# Fitting a nanobody to an arginine-rich site on a peptidase

This peptidase presents a largely helical surface where arginines and aspartates lie among prolines, alanines and other nonpolar residues. A binder faces a mixed problem: covering greasy patches without leaving nearby charges stranded.

Target sequence: MIKSFGHRALKRLYEQDDGSRLPQDMVPRIAAILAALDSAGSPQDLDRPSLRLHPLKGKRQGKWAVTVRANWRITFSMSDGNAFDVDFEDYH

Starting nanobody: EVQLAESGGGLVEPGGSLRLSCAASGRISDLDFLGWGRQAPGKQRELVATIVAGRGPLYVDSVKGRFTISRDNAKNTVYLQMNSLKPEDTAVYYCNALSLDDDDLAPDSWGQGTQVTVSS

The two are predicted to dock like this:
């Protein structure tokens, strides 16, 4: 289950099915990633080929990233089968 | 890449109904996202009805109670039943489907679209 977001547009999509604040060409994939996070028991449940799941380093240790498209990523942490601080980032 | 072909559009009077179909070239039971979007002249494409794994179906407020998304996994087909149609529903309707197991991630691989025109 997703318990918190670092990005208001992701929260709006997850809670209200309102993707208008996100890049429209990415909305289907973002929605699929959020649904996978919602049902995930651990980060490894997002180890799907297209997602390129990997852990983050340093101050962000304990967080994970998956690829949406190109430089765009969704980052999150997980604890007790729940996802936290779900964020949407452009990594330039 | 799943290939998609929409059909079922047409000209209809306000209050009428249409059923759109989207034939997929691949197995839809394994897909992580199934959806219908629409694009009216001069507007951005918007998703109107979706089925996402473990969630849904979900609808935007402007179509709730009037549109129904469904799927037939045996026929690899997604449907959009549109009832109580209004002139503001006039648009080209597109279907979209994707899998997170597939590296072909082009959201631009929407179907060709089918025109729905609601006019009195």

Structures and rankings here come from prediction, with no affinity ever measured. Numbering runs sequentially along each chain, not by an antibody scheme. All mutations are in the nanobody, and each variant is compared with the parent sequence, the best design so far.

## 1. What do L58Q, D103P, L105A and P107E do?

Leu58 rests against target Asp17, and Asp103 forms a salt bridge with target Arg52. Leu105 and Pro107 graze the target's Arg29 and Asp25, respectively.

The variant ranks better and becomes the parent sequence. Gln58 stays against Asp17, Pro103 meets target Pro49, Ala105 has no steady contact, and Glu107 brushes target Arg69. Proline may stiffen CDR3 while glutamine suits an acidic neighbour, but no mutation is isolated.

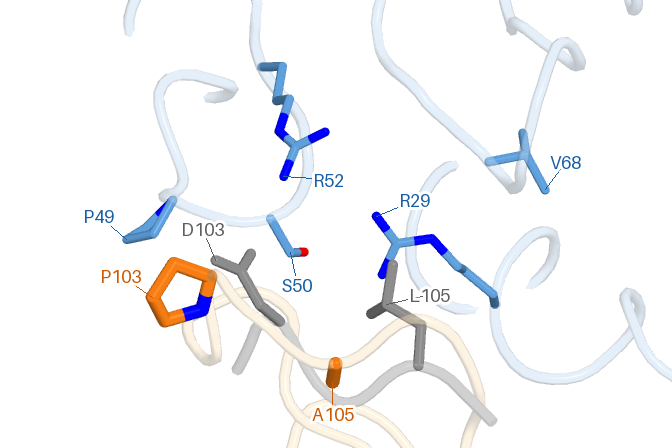
D103P and L105A near target Arg29, Pro49 and Arg52, with old side chains gray, new ones orange and target residues blue. These views use one predicted model apiece and draw its polar contacts as dashes; the text counts only contacts that most of the models share.

## 2. What if D101E and E107D exchange the acids?

Asp101 pairs with target Arg48 and lies against target Pro49, while Glu107 skims target Arg69.

This variant ranks worse. Glu101 keeps the salt bridge but leaves Pro49, and Asp107 pairs with Arg69. The longer acid at 101 may fit less snugly despite its matching charge.

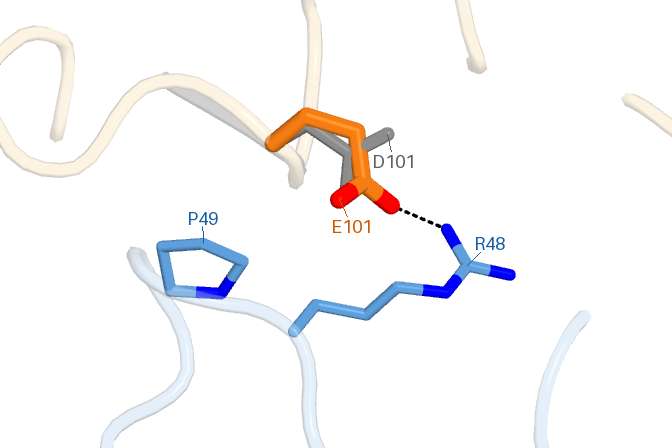
D101E beside target Arg48 and Pro49.

## 3. How do V52N, D101Q, D102T and P103E fare?

On the target, Val52 covers Ala31, Asp101 engages Arg48 and Pro49, Asp102 brushes Ser50, and Pro103 touches Pro49.

The result ranks far worse, with no reliable placement for the nanobody. Losing an ion pair while making nonpolar contacts polar could explain it.

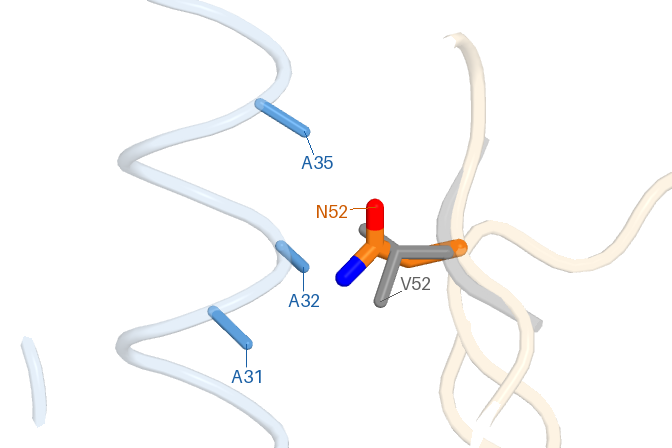
V52N near target Ala31, Ala32 and Ala35.

## 4. What follows from F33Q, L98F, D101N and E107L?

Phe33 covers target Pro28 and Ala31, and Leu98 covers target Pro28 and Arg29. Asp101 pairs with target Arg48, and Glu107 grazes target Arg69.

The combination ranks far worse. No dependable pose emerges, so blame is hard to assign, though the aromatic cover on Pro28 and the charge facing Arg48 are both removed.

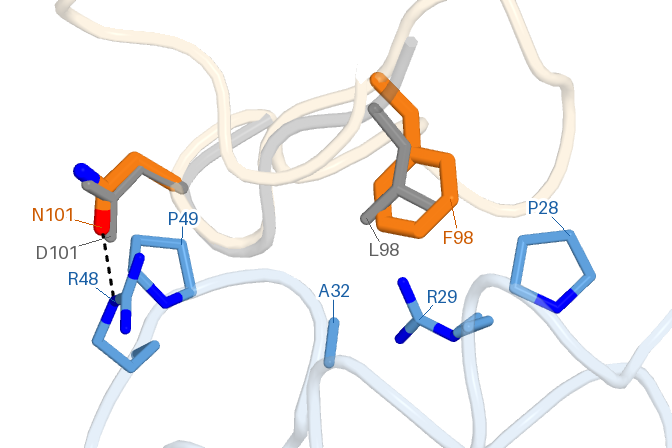
L98F and D101N near target Pro28, Arg29 and Arg48.

## 5. What about D32E, F33S, R55K and Q58N?

Asp32 pairs with target Arg48, Phe33 covers target Pro28 and Ala31, and Gln58 touches target Asp17. Arg55 hydrogen-bonds to the target's Tyr14 backbone and forms salt bridges with its Asp17 and Asp38.

Together they rank far worse. Glu32 keeps its pairing, but Ser33, Lys55 and Asn58 scarcely reach the target. Lysine lacks arginine's broad hydrogen-bonding head and serine offers little surface, either of which may matter.

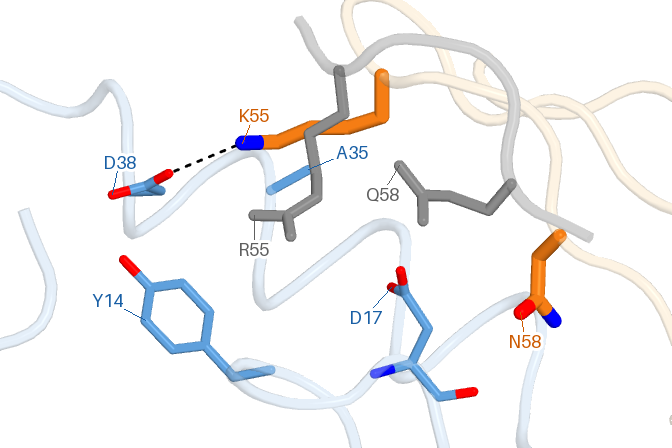
R55K and Q58N near target Tyr14, Asp17 and Asp38.

## 6. What does F33I do alone?

Phe33, in CDR1, lays its ring against target Pro28 and Ala31.

Isoleucine ranks far worse. It touches target Pro28 and Ala32, while the nanobody's Leu98 loses Pro28. Being nonpolar is apparently insufficient: a branched chain probably cannot copy the ring's flat fit.

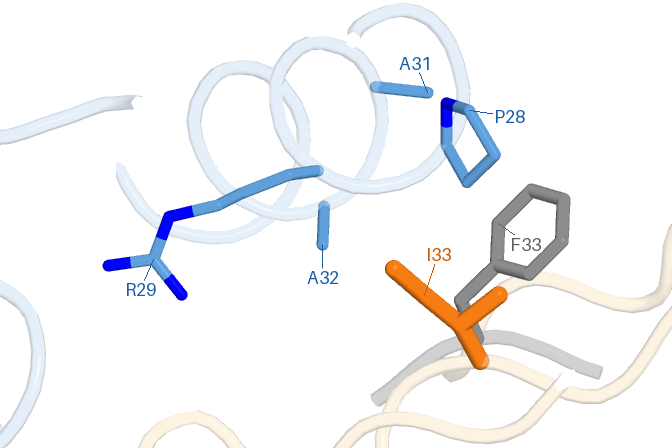
F33I near target Pro28, Ala31 and Ala32.

## 7. What happens when F33I joins A53F, L100E and A106K?

Phe33 covers target Pro28 and Ala31, while Ala53 and Ala106 graze target Ala35 and Arg69, respectively. Leu100 nestles among the target's Arg29, Ala32, Arg48 and Leu51, with backbone hydrogen bonds to its Ser50.

This set ranks far worse and yields no trustworthy pose. F33I is already costly alone, and burying a charge at 100 probably adds to the trouble.

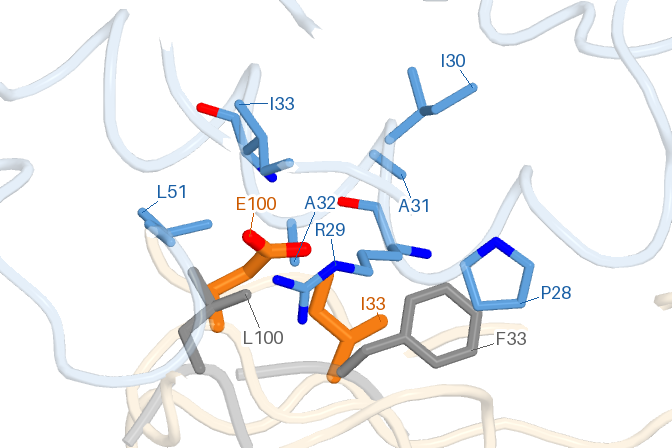
L100E and F33I near target Pro28, Ile33 and Leu51, with the variant laid onto the parent's pose.

## 8. How does L100Y compare?

Leu100 occupies the pocket between target Arg29, Ala32, Arg48 and Leu51.

With tyrosine the design ranks far worse, and its placement becomes uncertain. The added length and hydroxyl may be hard to accommodate in a largely nonpolar recess.

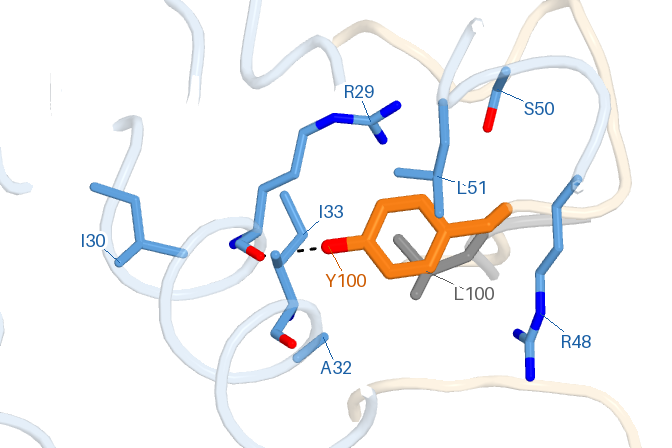
L100Y among target Arg29, Ala32, Ile33 and Leu51.

## 9. What comes of D108L?

Asp108 lies against target Pro28, and in the starting design it also sits near the like-charged target Asp25.

The variant ranks better and is the new parent sequence. Leu108 keeps the Pro28 contact, although the nanobody's Leu47 and Leu98 lose theirs and Phe33 leaves target Ala31. Leucine likely suits the proline ring while removing repulsion with Asp25.

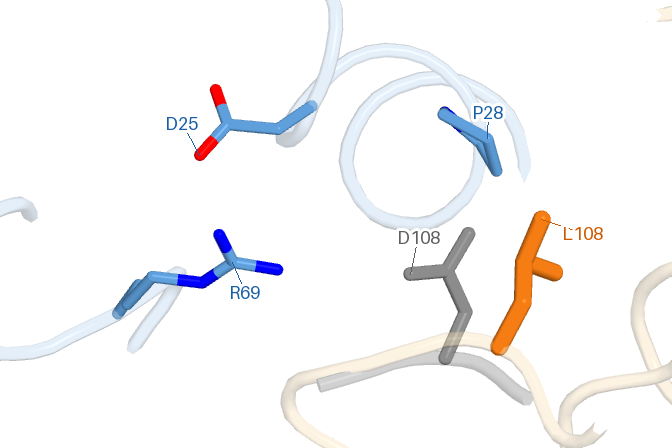
D108L near target Asp25, Pro28 and Arg69.

## 10. Where do F33M, L100F, D101W and D102T lead?

Phe33 touches target Pro28, and Leu100 fills its pocket, now also reaching target Ile33. Asp101 pairs with target Arg48, and Asp102 skims target Ser50.

The outcome ranks far worse. Most contacts survive, including all those at 100, but Trp101 cannot form the salt bridge. That loss, or the missing ring at 33, may be responsible.

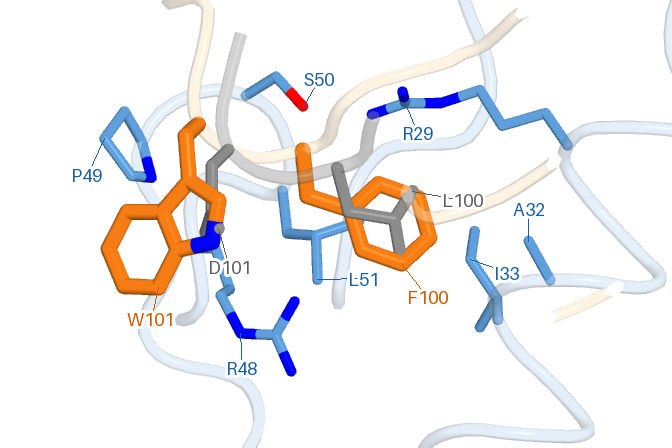
L100F and D101W near target Arg48, Pro49 and Leu51.

## 11. What is the effect of D102G?

Asp102 makes only glancing contact with target Ser50.

Glycine ranks worse. It gains a backbone hydrogen bond with Ser50, but the nanobody's Pro103 leaves target Pro49. A floppier loop, or less negative charge near the target's arginines, could outweigh the new bond.

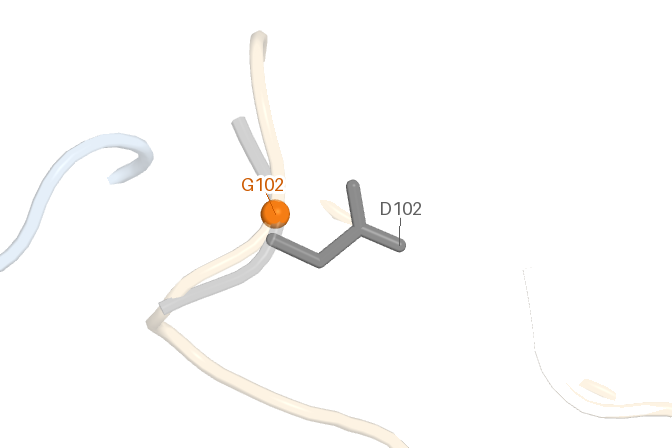
D102G, with no target residue close enough to draw.

## 12. How do L31F, A105S, A106E and E107D play out?

Leu31 has no steady contact, and the Ala105 backbone hydrogen-bonds to target Arg29. Ala106 grazes target Arg29 and Arg69, and Glu107 grazes Arg69.

The variant ranks about the same, so the parent sequence stays. Glu106 pairs with target Arg52 and Asp107 with Arg69, Ser105 loses the hydrogen bond, and Phe31 remains unengaged. Gains and losses may cancel, particularly as exposed salt bridges compete with water.

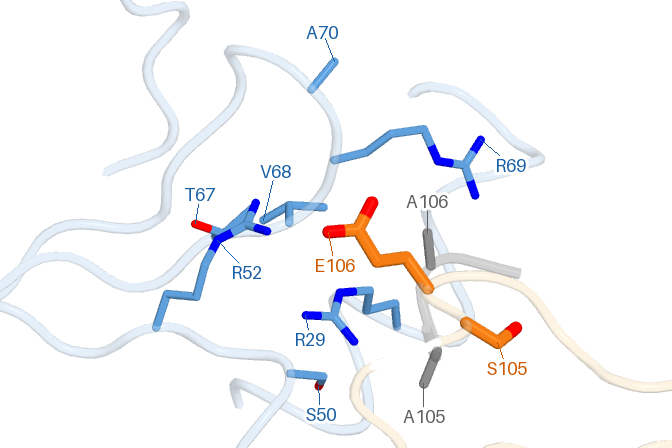
A106E and A105S near target Arg29, Arg52 and Arg69.

## 13. What do F33W, Q58I, L98H and A105G bring?

Phe33 touches target Pro28, and Gln58 hydrogen-bonds to target Asp17. Leu98 lies along target Arg29, to which the Ala105 backbone bonds.

These rank far worse. Trp33 spreads over target Pro28, Arg29 and Ala32, and Gly105 keeps its bond, but Ile58 loses its own and His98 disengages. The nanobody's Leu108 also leaves Pro28, so the bigger ring may be crowding its neighbours.

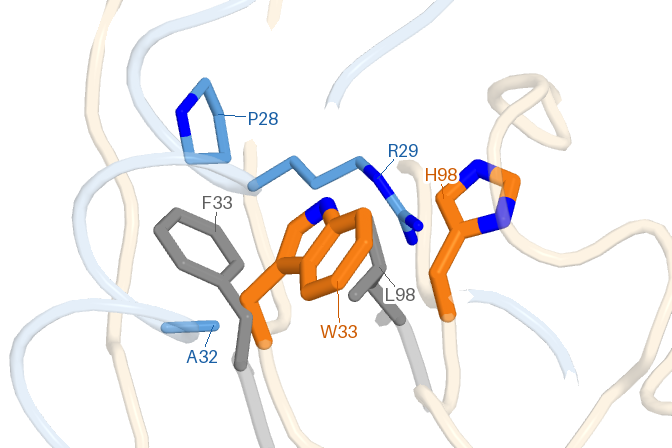
F33W and L98H near target Pro28, Arg29 and Ala32.

## 14. What does A53R change?

Ala53, in CDR2, only brushes target Ala35.

The ranking is essentially unchanged, and the mutation is not kept. Arg53 approaches the like-charged target Arg48, but a flexible side chain at the rim may escape much of the repulsion.

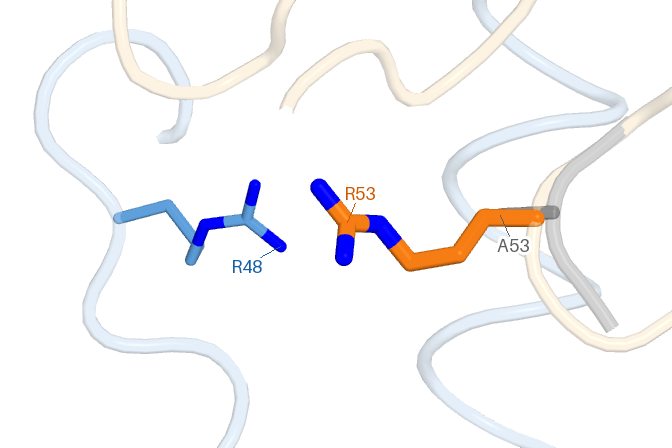
A53R near target Arg48.

## 15. How does L108V fare?

Leu108 rests on target Pro28.

Valine ranks worse. It still touches Pro28, so the contacts alone do not explain the drop; its shorter chain may cover the ring less fully.

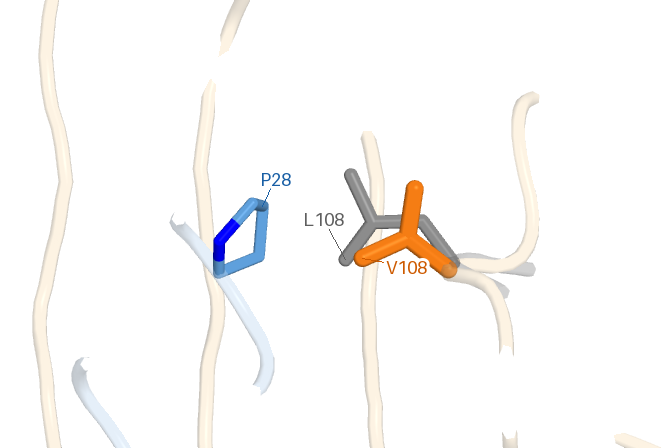
L108V beside target Pro28.

## 16. What happens with L34I and A106Y?

Leu34 has no steady target contact, and Ala106 skims target Arg29 and Arg69.

The pair ranks better and is carried forward. Tyr106 lies against both arginines and hydrogen-bonds to target Arg52, while the nanobody's Glu107 gains a salt bridge with Arg69. Aromatic rings stack well with arginine, making tyrosine the likelier contributor, though Ile34, still out of contact, is not tested separately.

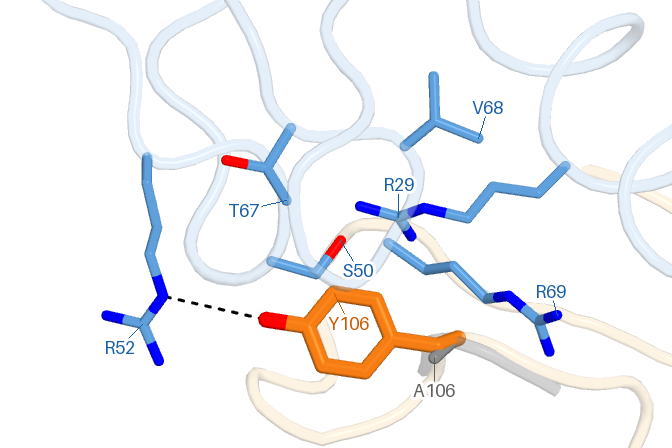
A106Y among target Arg29, Arg52 and Arg69.

## 17. What does L100V do in the pocket?

Leu100 contacts target Arg29, Ala32, Ile33, Arg48 and Leu51, and its backbone bonds to target Ser50.

This variant ranks worse. Val100 keeps the backbone bonds, Arg48 and Leu51, but no longer reaches the rest, which suggests an underfilled pocket.

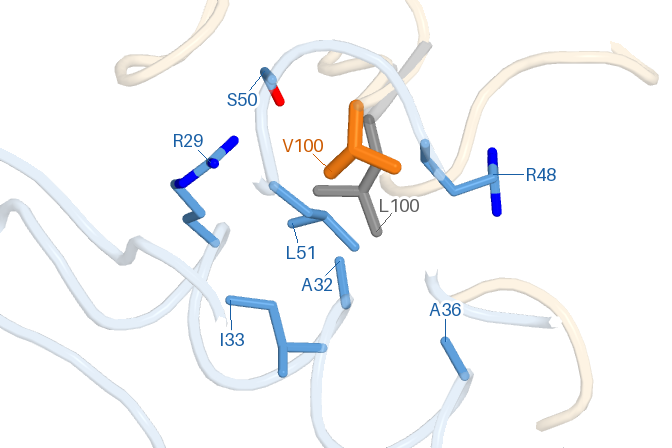
L100V among target Arg29, Ala32, Ile33 and Leu51.

## What does this target want from a binder?

Variant 16 is the overall best, ranking far better than the start with a confidently predicted interface. It carries L34I, L58Q, D103P, L105A, A106Y, P107E and D108L.

Final nanobody: EVQLAESGGGLVEPGGSLRLSCAASGRISDLDFIGWGRQAPGKQRELVATIVAGRGPQYVDSVKGRFTISRDNAKNTVYLQMNSLKPEDTAVYYCNALSLDDPDAYELSWGQGTQVTVSS

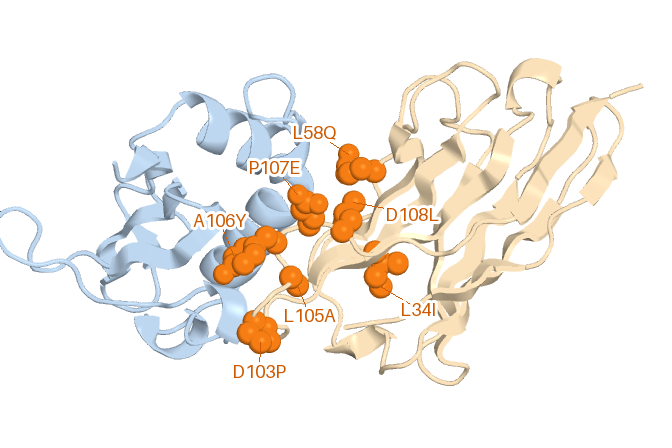
The final complex, with the target pale blue, the nanobody pale orange and side chains changed from the start as orange spheres.

The predictions favor closely fitted nonpolar side chains: leucine at 100 in the pocket beside target Leu51, and Phe33 and Leu108 on target Pro28. Single mutations support these choices, as well as keeping Asp102.

Evidence from combined mutations favors Asp101 facing target Arg48, Tyr106 and Glu107 among the target's arginines, Leu98 along target Arg29, Pro103 on target Pro49, and Arg55 and Gln58 near target Asp17.

The predictions argue against valine or tyrosine at 100, isoleucine at 33, aspartate or valine at 108, and glycine at 102. An added salt bridge or hydrogen bond does not by itself ensure a better ranking.